Scientist: The target is a transcriptional regulator with an XRE-family HTH domain from Xanthomonadales, possibly just one domain of it: MDPSVASPRVNQYERGKHTPDSSTLGKLGQVLNVPIAYFYAEDEDLALVIVAFHRSSAAARRRLIATLPKI

The starting design is a 76-residue minibinder: NSVRIRFRISKRAIRMAIYNLPDDLSDKEVLEALIELFSKIVKVFEEDADDEDTRSLLEEFKGFISDLEEALKALN

Folding the sequences together gives this model.
């Protein structure tokens, strides 16, 4: 039976990762042809919109943006 | 929390992999394509995995490959 090991507290003064590494998620996104934002979007419809926009031409993106309601 | 985020990432990855497939594949071809794709993903994660959350995701992808391999055997 391994003894309990008291370890020093880890100070996290800088913004660190608290989920899978963003570099690794970026590579996953490259394999699947999705931007990393796809994985973070909580709303499933938003996630699909993100992918659709990511895969759209610059012209199609501009047309979509022109139709969006004012924020 | 990291557990719910990992489940979302895993589910999103699987759904997008299926979504990206051609729609004229047989069931066998679908299983083979997914096994091949997720084997590539596992290789990427094994090379980069350096933290517990990433390793947990790696293990989920390995489990999915195992499930796909079982399903493929059932078709034969």
């Amino acid at each position: 039976m391994d003894p309990s090991v008291a370890s020093p507290r880890v100070n996290q003064y800088e913004r660190g990762k608290h989920t899978p590494d963003s570099s690794t998620l970026g590579k996953l996104g490259q394999v699947l042809n999705v931007p990393i934002a796809y994985f973070y979007a909580e709303d499933e419809d938003l996630a699909l919109v993100i992918v659709a926009f990511h895969r759209s031409s610059a012209a199609a993106r501009r047309r979509l943006i022109a139709t969006l309601p004012k924020i | 929390n990291s557990v719910r985020i990992r489940f979302r990432i895993s589910k999103r990855a699987i759904r997008m992999a299926i979504y990206n497939l051609p729609d004229d594949l047989s069931d066998k071809e679908v299983l083979e394509a997914l096994i091949e794709l997720f084997s590539k993903i596992v290789k990427v994660f094994e090379e980069d995995a350096d933290d517990e959350d990433t390793r947990s995701l790696l293990e989920e992808f390995k489990g999915f490959i195992s499930d796909l391999e079982e399903a493929l055997k059932a078709l034969n």

How does it sit on the target?

Colleague: Every structure and outcome here is a computed prediction, not a measurement. On the binder's first helix, Ile9 packs against target Pro20, Leu25 and Phe39, and Met16 against target Val34, Tyr38 and Val51. Between them, binder Arg12 hydrogen-bonds to the target backbone at Tyr38 and Ala41. The second helix lays Ile41 and Phe45 on target Leu28, loop residue Asp48 forms a salt bridge with target Lys27, and the third helix meets the target loop around Pro20.

Scientist: Do R8L, R12H and A71Q together reduce the binder's hold on the target?

Colleague: No, the predicted hold becomes firmer, and this mutant becomes the working design. Binder Leu8 keeps the arginine's contact with target Glu42 and adds Tyr40. Binder His12 gives up a salt bridge to target Glu44 but stays against Tyr38 and Phe39, while binder Arg4 gains a salt bridge to target Glu42. Position 71 has no steady contact either way. Shorter side chains may suit this aromatic patch, though the edits aren't separated here.

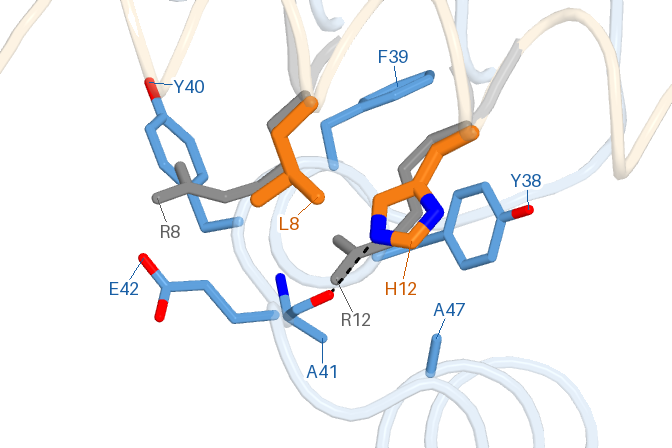
R12H and R8L, with old side chains in gray, new ones in orange, and target Tyr38 through Glu42 and Ala47 in blue. Here and below, any dashes link polar atoms that lie close in one sampled model; the text goes by what most predictions agree on, which may be fewer bonds.

Scientist: With R15P and F45L, would it lose grip?

Colleague: Yes, its predicted grip would loosen sharply, leaving no reliable pose. Binder Arg15 pairs with target Glu44, and binder Phe45 rests on target Thr24 and Leu28. Proline removes the charge and tends to break helices, while leucine covers less surface. Either could be responsible.

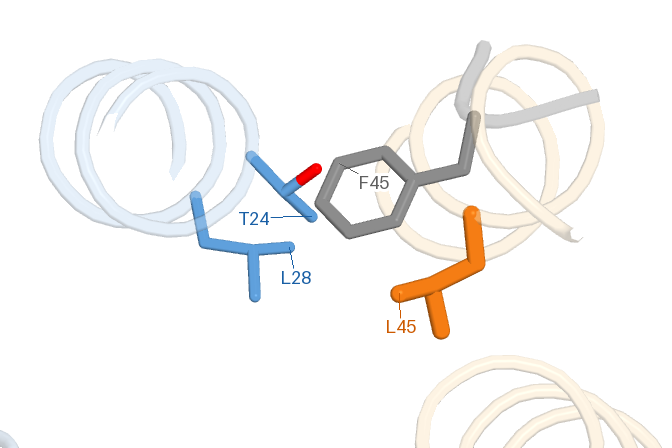
F45L beside target Thr24 and Leu28.

Scientist: After L8V, R15L and L57H, does binding go down?

Colleague: Yes, predicted binding falls steeply, and the binder's placement becomes uncertain. Valine may not reach target Tyr40 and Glu42 as binder Leu8 does, and R15L removes the charge that pairs with target Glu44. L57H puts a polar ring where leucine grazes target Pro20 and Leu28.

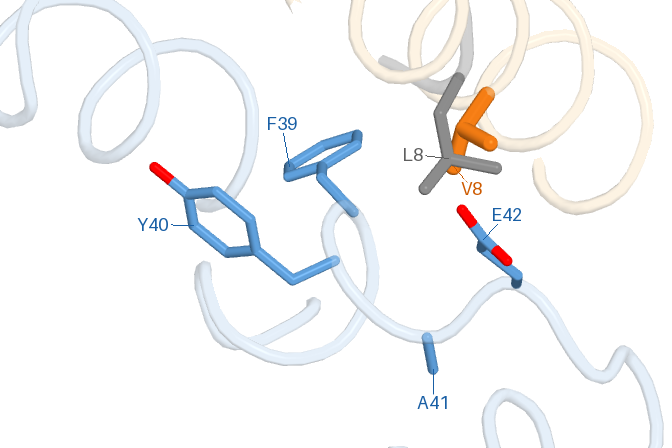
L8V beside target Phe39, Tyr40, Ala41 and Glu42.

Scientist: Does L25A weaken the hold?

Colleague: Yes, the modelled hold is greatly reduced, with no dependable pose. Binder Leu25 lies in a loop without steady target contact, so the interface doesn't explain this. It may support the binder's own fold.

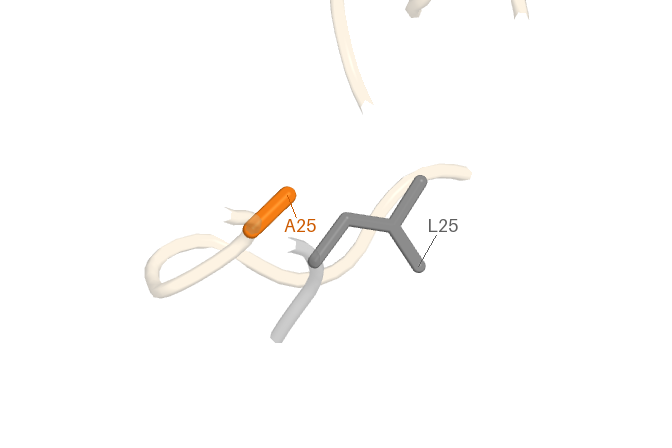
L25A, with no target residue near enough to draw.

Scientist: Would a mutant with I5L, H12L and M16E lose grip?

Colleague: Yes, its grip is predicted to loosen severely, and no clear pose emerges. Binder Ile5 touches target Thr19 and Tyr40, and leucine changes its shape. H12L removes the side-chain hydrogen bond to target Ala41. M16E brings a charge to target Val34, Tyr38 and Val51, a plausible mismatch with that hydrophobic patch.

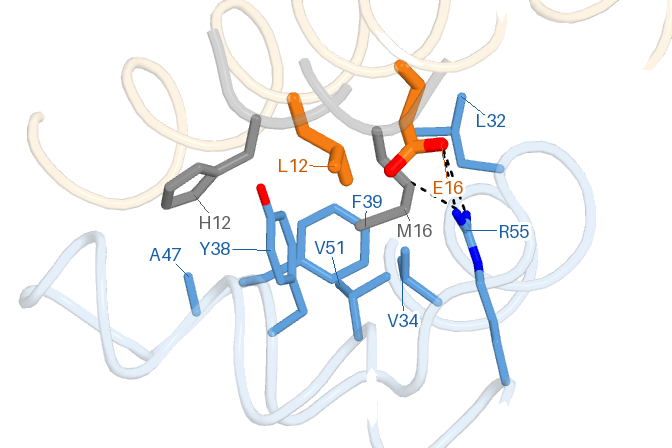
H12L and M16E among target residues including Val34, Tyr38, Phe39 and Val51.

Scientist: Does binding drop after K11S, V30T and D53E?

Colleague: Yes, computed binding drops a long way, without a trustworthy pose. Binder Lys11 only brushes target Glu44, and binder Val30 has no steady contact. Binder Asp53 hydrogen-bonds to the backbone of target Thr19, which longer glutamate might overshoot, though the other edits could also matter.

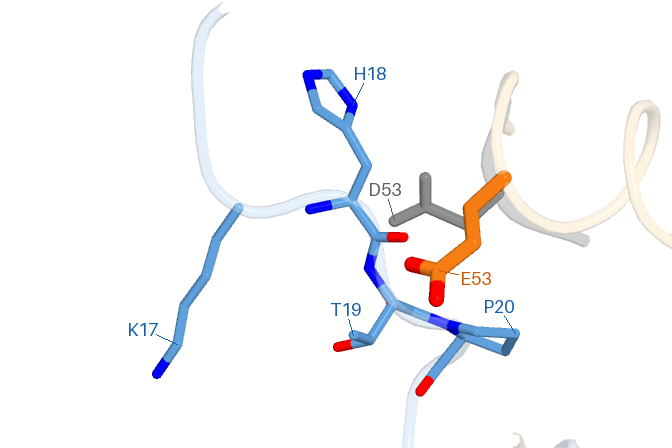
D53E beside target Lys17, His18, Thr19 and Pro20.

Scientist: Do V3Y and E60W reduce the hold?

Colleague: Yes, the predicted hold is reduced. Neither original residue has a steady contact, whereas binder Tyr3 reaches target Tyr13 and binder Trp60 reaches target Arg9. Meanwhile binder Phe61 leaves target Leu28. Extra contacts at the edges need not improve a design.

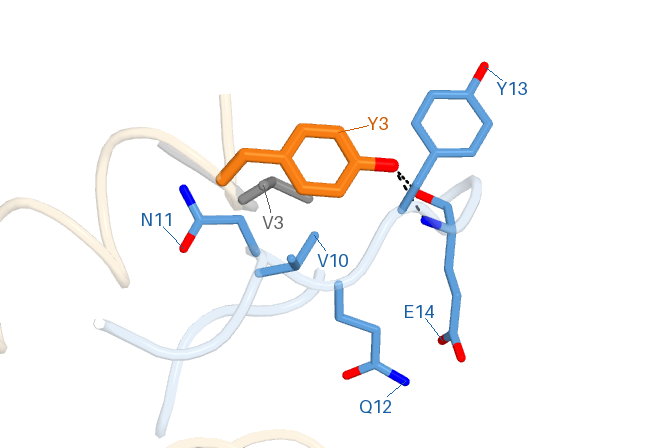
V3Y beside target Val10 through Glu14.

Scientist: Would S2W cost the binder grip?

Colleague: Yes, the expected grip would be far looser, with no settled pose. Binder Ser2 sits against target His18, and tryptophan may be too bulky beside that stretch.

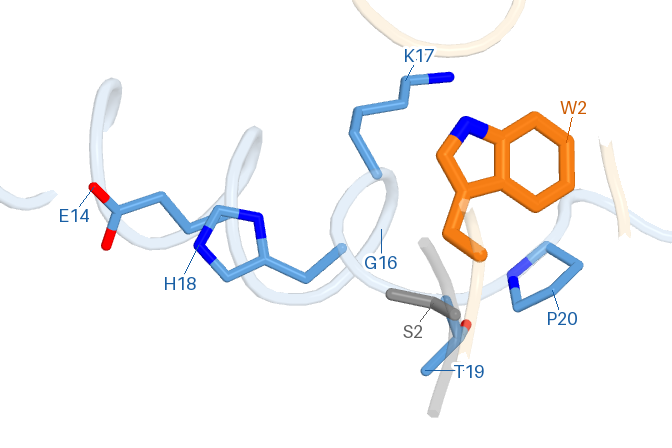
S2W beside target Glu14 and Gly16 through Pro20.

Scientist: After A33K and D53N, does binding go down?

Colleague: No, predicted binding goes up, and both edits join the working design. Binder Asn53 hydrogen-bonds to the backbone of target His18, where aspartate uses Thr19. An amide can donate as well as accept hydrogen bonds, which may suit exposed backbone. Position 33 still has no steady contact, but binder Lys40 and Val44 pick up target Val31 and Lys27, respectively. Neither edit can take sole credit.

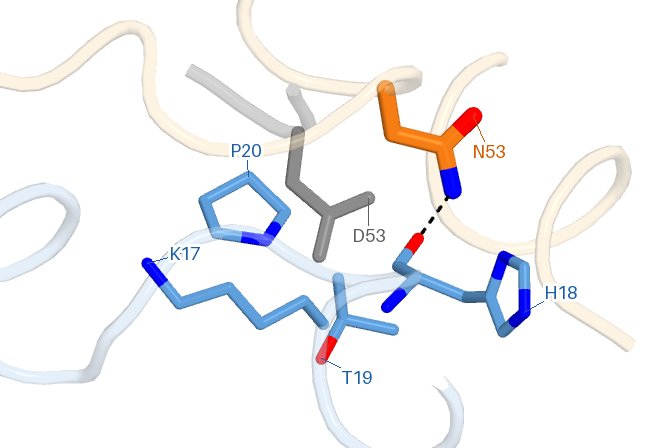
D53N beside target Lys17, His18, Thr19 and Pro20.

Scientist: Does L8Y lessen the hold?

Colleague: Yes, the computed hold is much weaker. Binder Leu8 now nestles against target Phe39, Tyr40, Ala41 and Glu42. Tyrosine keeps only Glu42, and its new hydrogen bond there apparently cannot replace the lost packing.

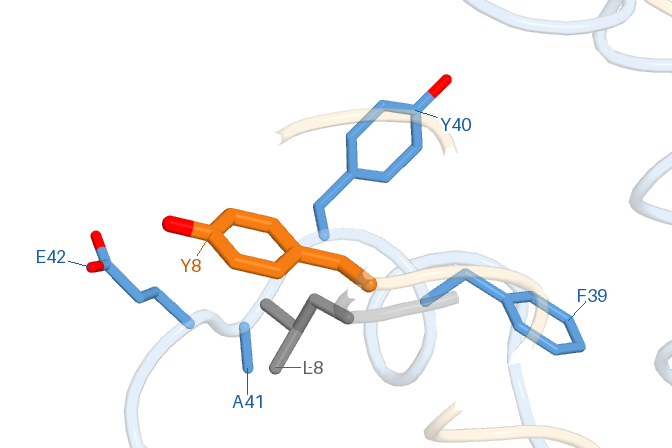
L8Y beside target Phe39, Tyr40, Ala41 and Glu42.

Scientist: With A17M, Y19G and F45M, would the grip loosen?

Colleague: Yes, drastically in the prediction, which gives no reliable pose. Binder Ala17 skims target Leu32, and binder Tyr19 skims target Arg55. Methionine may crowd the first site, and glycine may destabilize the helix. F45M also removes the ring lying on target Thr24 and Leu28, so the cause stays open.

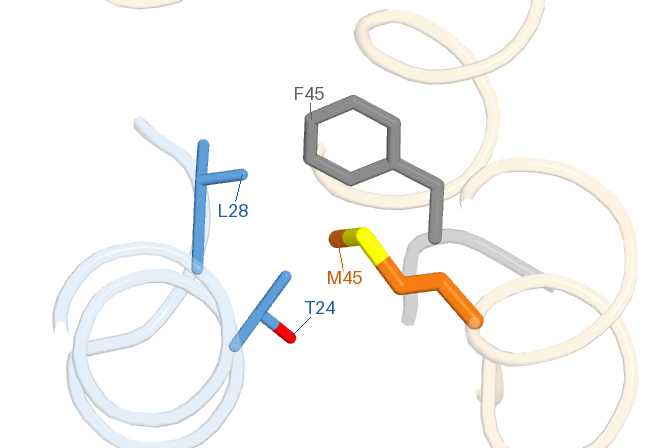
F45M beside target Thr24 and Leu28.

Scientist: Does binding fall after E52K?

Colleague: No, predicted binding stays about level, and the working design keeps Glu52. That glutamate lightly touches target Lys17 and His18, and lysine just grazes Lys17. Such marginal contact may be why reversing the charge matters little.

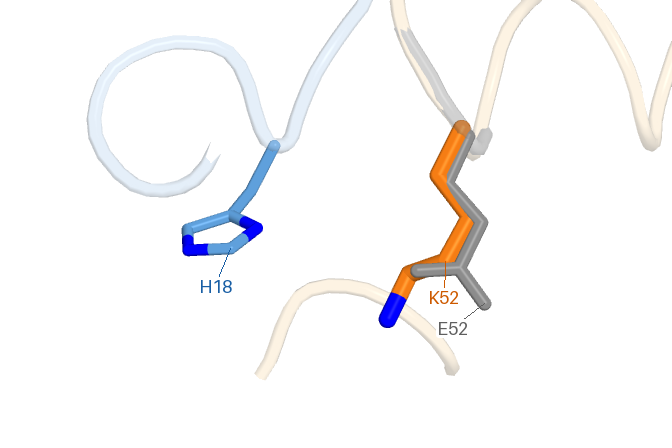
E52K beside target His18.

Scientist: Do I5R, Y19D and D48N reduce the hold?

Colleague: Yes, the predicted hold is greatly reduced. Binder position 5 stays on target Thr19, while Y19D loses a faint contact with target Arg55. D48N trades a salt bridge with target Lys27 for a hydrogen bond and loses target Thr24. Losing that charge pair may contribute.

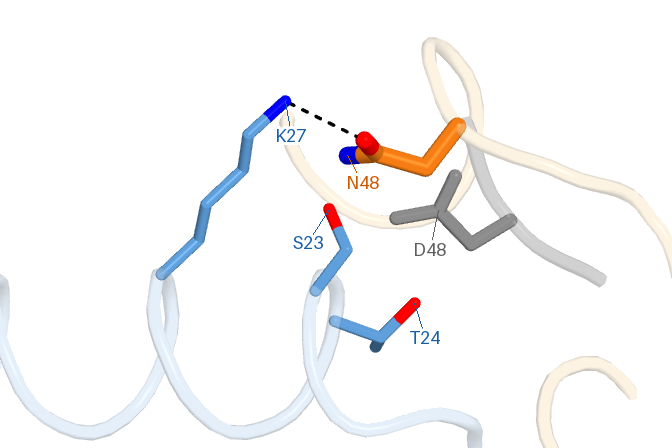
D48N beside target Ser23, Thr24 and Lys27.

Scientist: Would a mutant with L37F, D48E and D51E lose grip?

Colleague: Yes, its modelled grip would loosen. Binder Glu48 keeps the salt bridge to target Lys27, but its hydrogen bond moves from target Thr24 to Ser23, and it nears target Asp21, which may repel it. Binder position 37 still only brushes target Val31, and D51E loses contact with target Lys17.

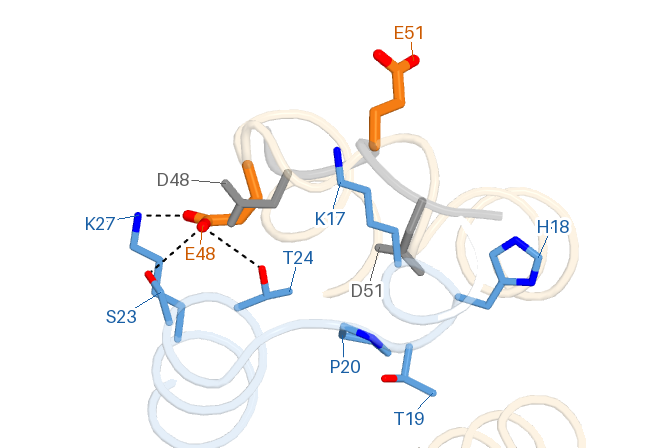
D48E and D51E beside target Lys17 through Pro20, Ser23, Thr24 and Lys27.

Scientist: After M16F and E52D, does binding go down?

Colleague: Yes, predicted binding falls sharply, leaving the pose unresolved. Flexible binder Met16 fits among target Val34, Tyr38 and Val51, where a rigid ring might not. Binder Glu52 hardly meets the target and tolerates lysine, so M16F is the likelier cause, though it isn't isolated.

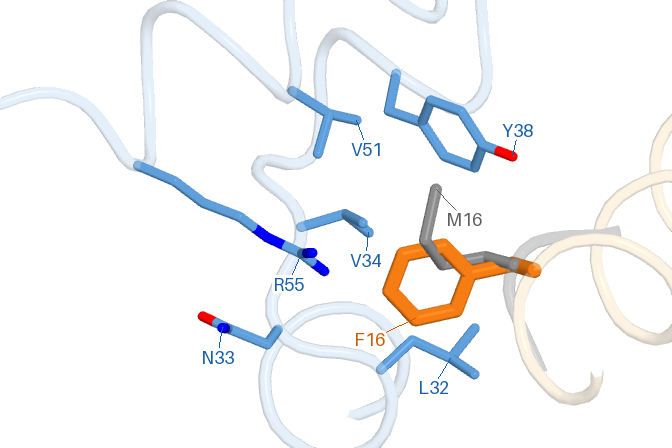
M16F among target residues including Leu32, Val34, Tyr38 and Val51.

Scientist: Does L8F weaken the hold?

Colleague: Yes, the predicted hold weakens, though less than with tyrosine. Phenylalanine keeps target Tyr40 and Glu42 but loses leucine's contacts with Phe39 and Ala41. This spot seems to fit leucine's branched shape better than a flat ring.

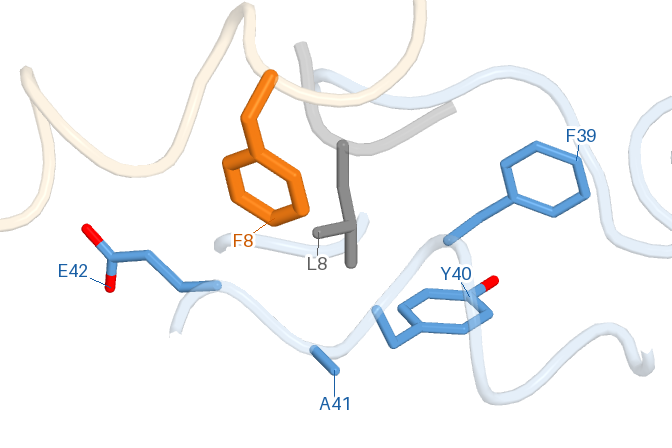
L8F beside target Phe39, Tyr40, Ala41 and Glu42.

Scientist: With H12R and D51S, would it lose grip?

Colleague: Yes, its computed grip would loosen greatly. Arginine keeps histidine's packing on target Tyr38 and Phe39 and regains Ala47 and the Glu44 salt bridge. D51S drops contact with target Lys17, and binder Lys40 leaves target Val31. These contacts don't explain so large a decline.

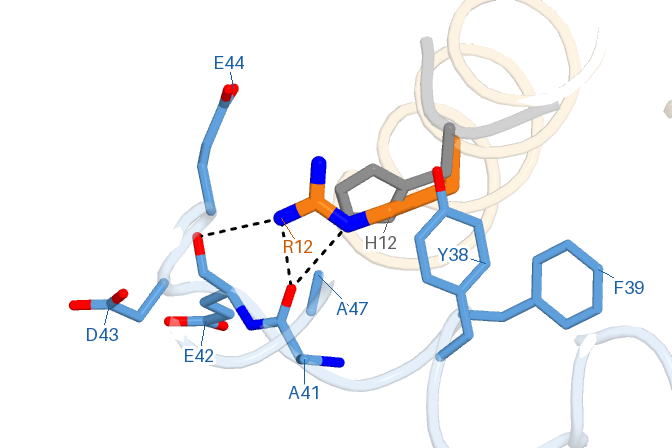
H12R beside target Tyr38, Phe39, Ala41 through Glu44, and Ala47.

Scientist: After D51S alone, does binding go down?

Colleague: No, predicted binding rises, and the edit enters the working design. Serine loses aspartate's contact with target Lys17, but the binder backbone gains hydrogen bonds from Glu52 to target His18 and from Asn53 to the backbone of target Thr19. A small neutral residue may let these segments settle together. The result also points to H12R as the damaging edit in the previous mutant, despite its salt bridge.

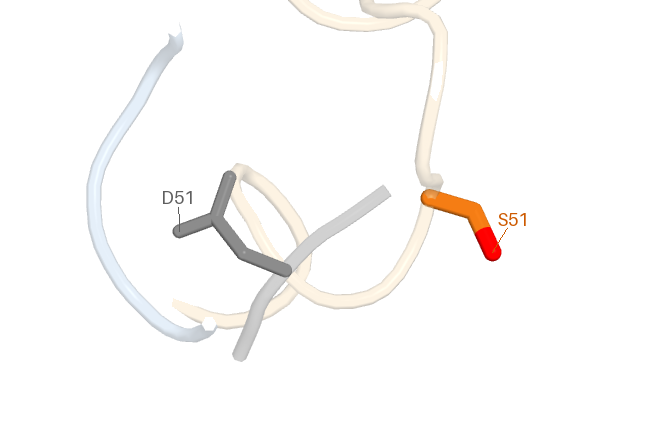
D51S, with no target residue near enough to draw.

Scientist: Do A13L and T54S reduce the hold?

Colleague: Yes, the predicted hold is far weaker, with no credible pose. Binder Ala13 lies just against target Leu32 and Phe39, where leucine may lack room. Binder Thr54 rests on target Pro20, and serine removes a methyl group that may help there.

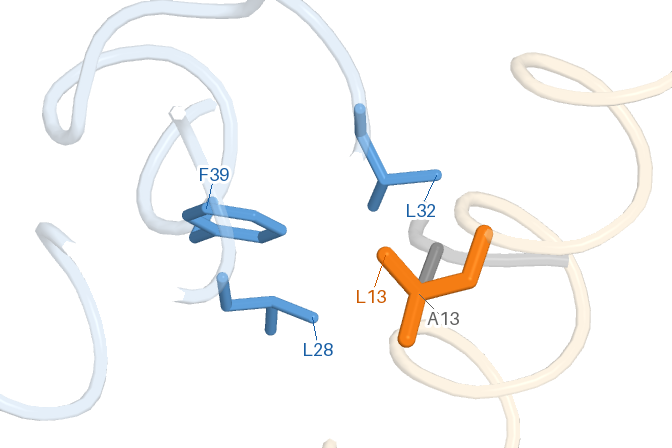
A13L beside target Leu28, Leu32 and Phe39.

Scientist: Which design comes out best overall?

Colleague: The one carrying R8L, R12H, A33K, D51S, D53N and A71Q. It is predicted to bind far better than the start, with a confidently modelled interface: NSVRIRFLISKHAIRMAIYNLPDDLSDKEVLEKLIELFSKIVKVFEEDADSENTRSLLEEFKGFISDLEEQLKALN

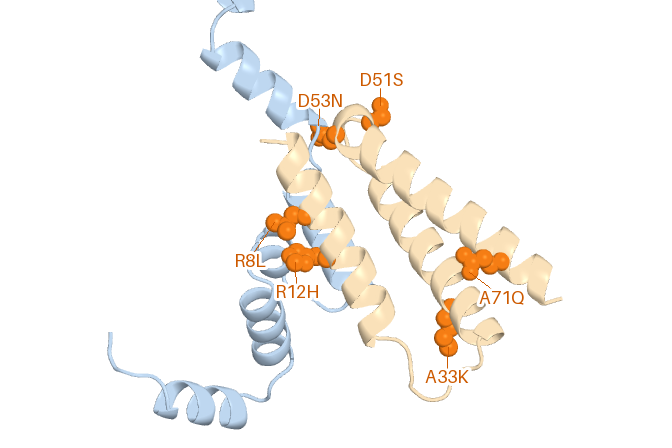
The final complex, with the target pale blue, the binder pale orange, and side chains that differ from the start as orange spheres.

Scientist: What does this target want from a binder?

Colleague: The predictions favor a first helix with closely fitting, moderately sized side chains. The clearest preferences are leucine over aromatic rings at binder position 8, against target Phe39, Tyr40 and Glu42, and histidine over arginine at 12, against target Tyr38 and Phe39. Binder Ile9 and Met16 cover the hydrophobic patches, while Arg4 and Arg15 pair with target Glu42 and Glu44. Binder Asn20 adds hydrogen bonds to target Leu32 and Arg55.

On the second helix, the favored design sets hydrophobic Ile41, Val44 and Phe45 on target Leu28, with binder Glu47 meeting target Lys27 and loop residue Asp48 bonding to target Thr24. On the third, neutral, polar Ser51 and Asn53 accompany backbone pairing with target Lys17 and Thr19, and binder Thr54 and Leu57 cover target Pro20.

The predictions disfavor tryptophan at binder position 2 and trimming binder Leu25 to alanine, even though it makes no steady target contact. Less certainly, because these edits come in groups, they argue against a charge or ring at 16, more bulk at 13, replacing binder Phe45 or Asp48, and proline or glycine within the first helix.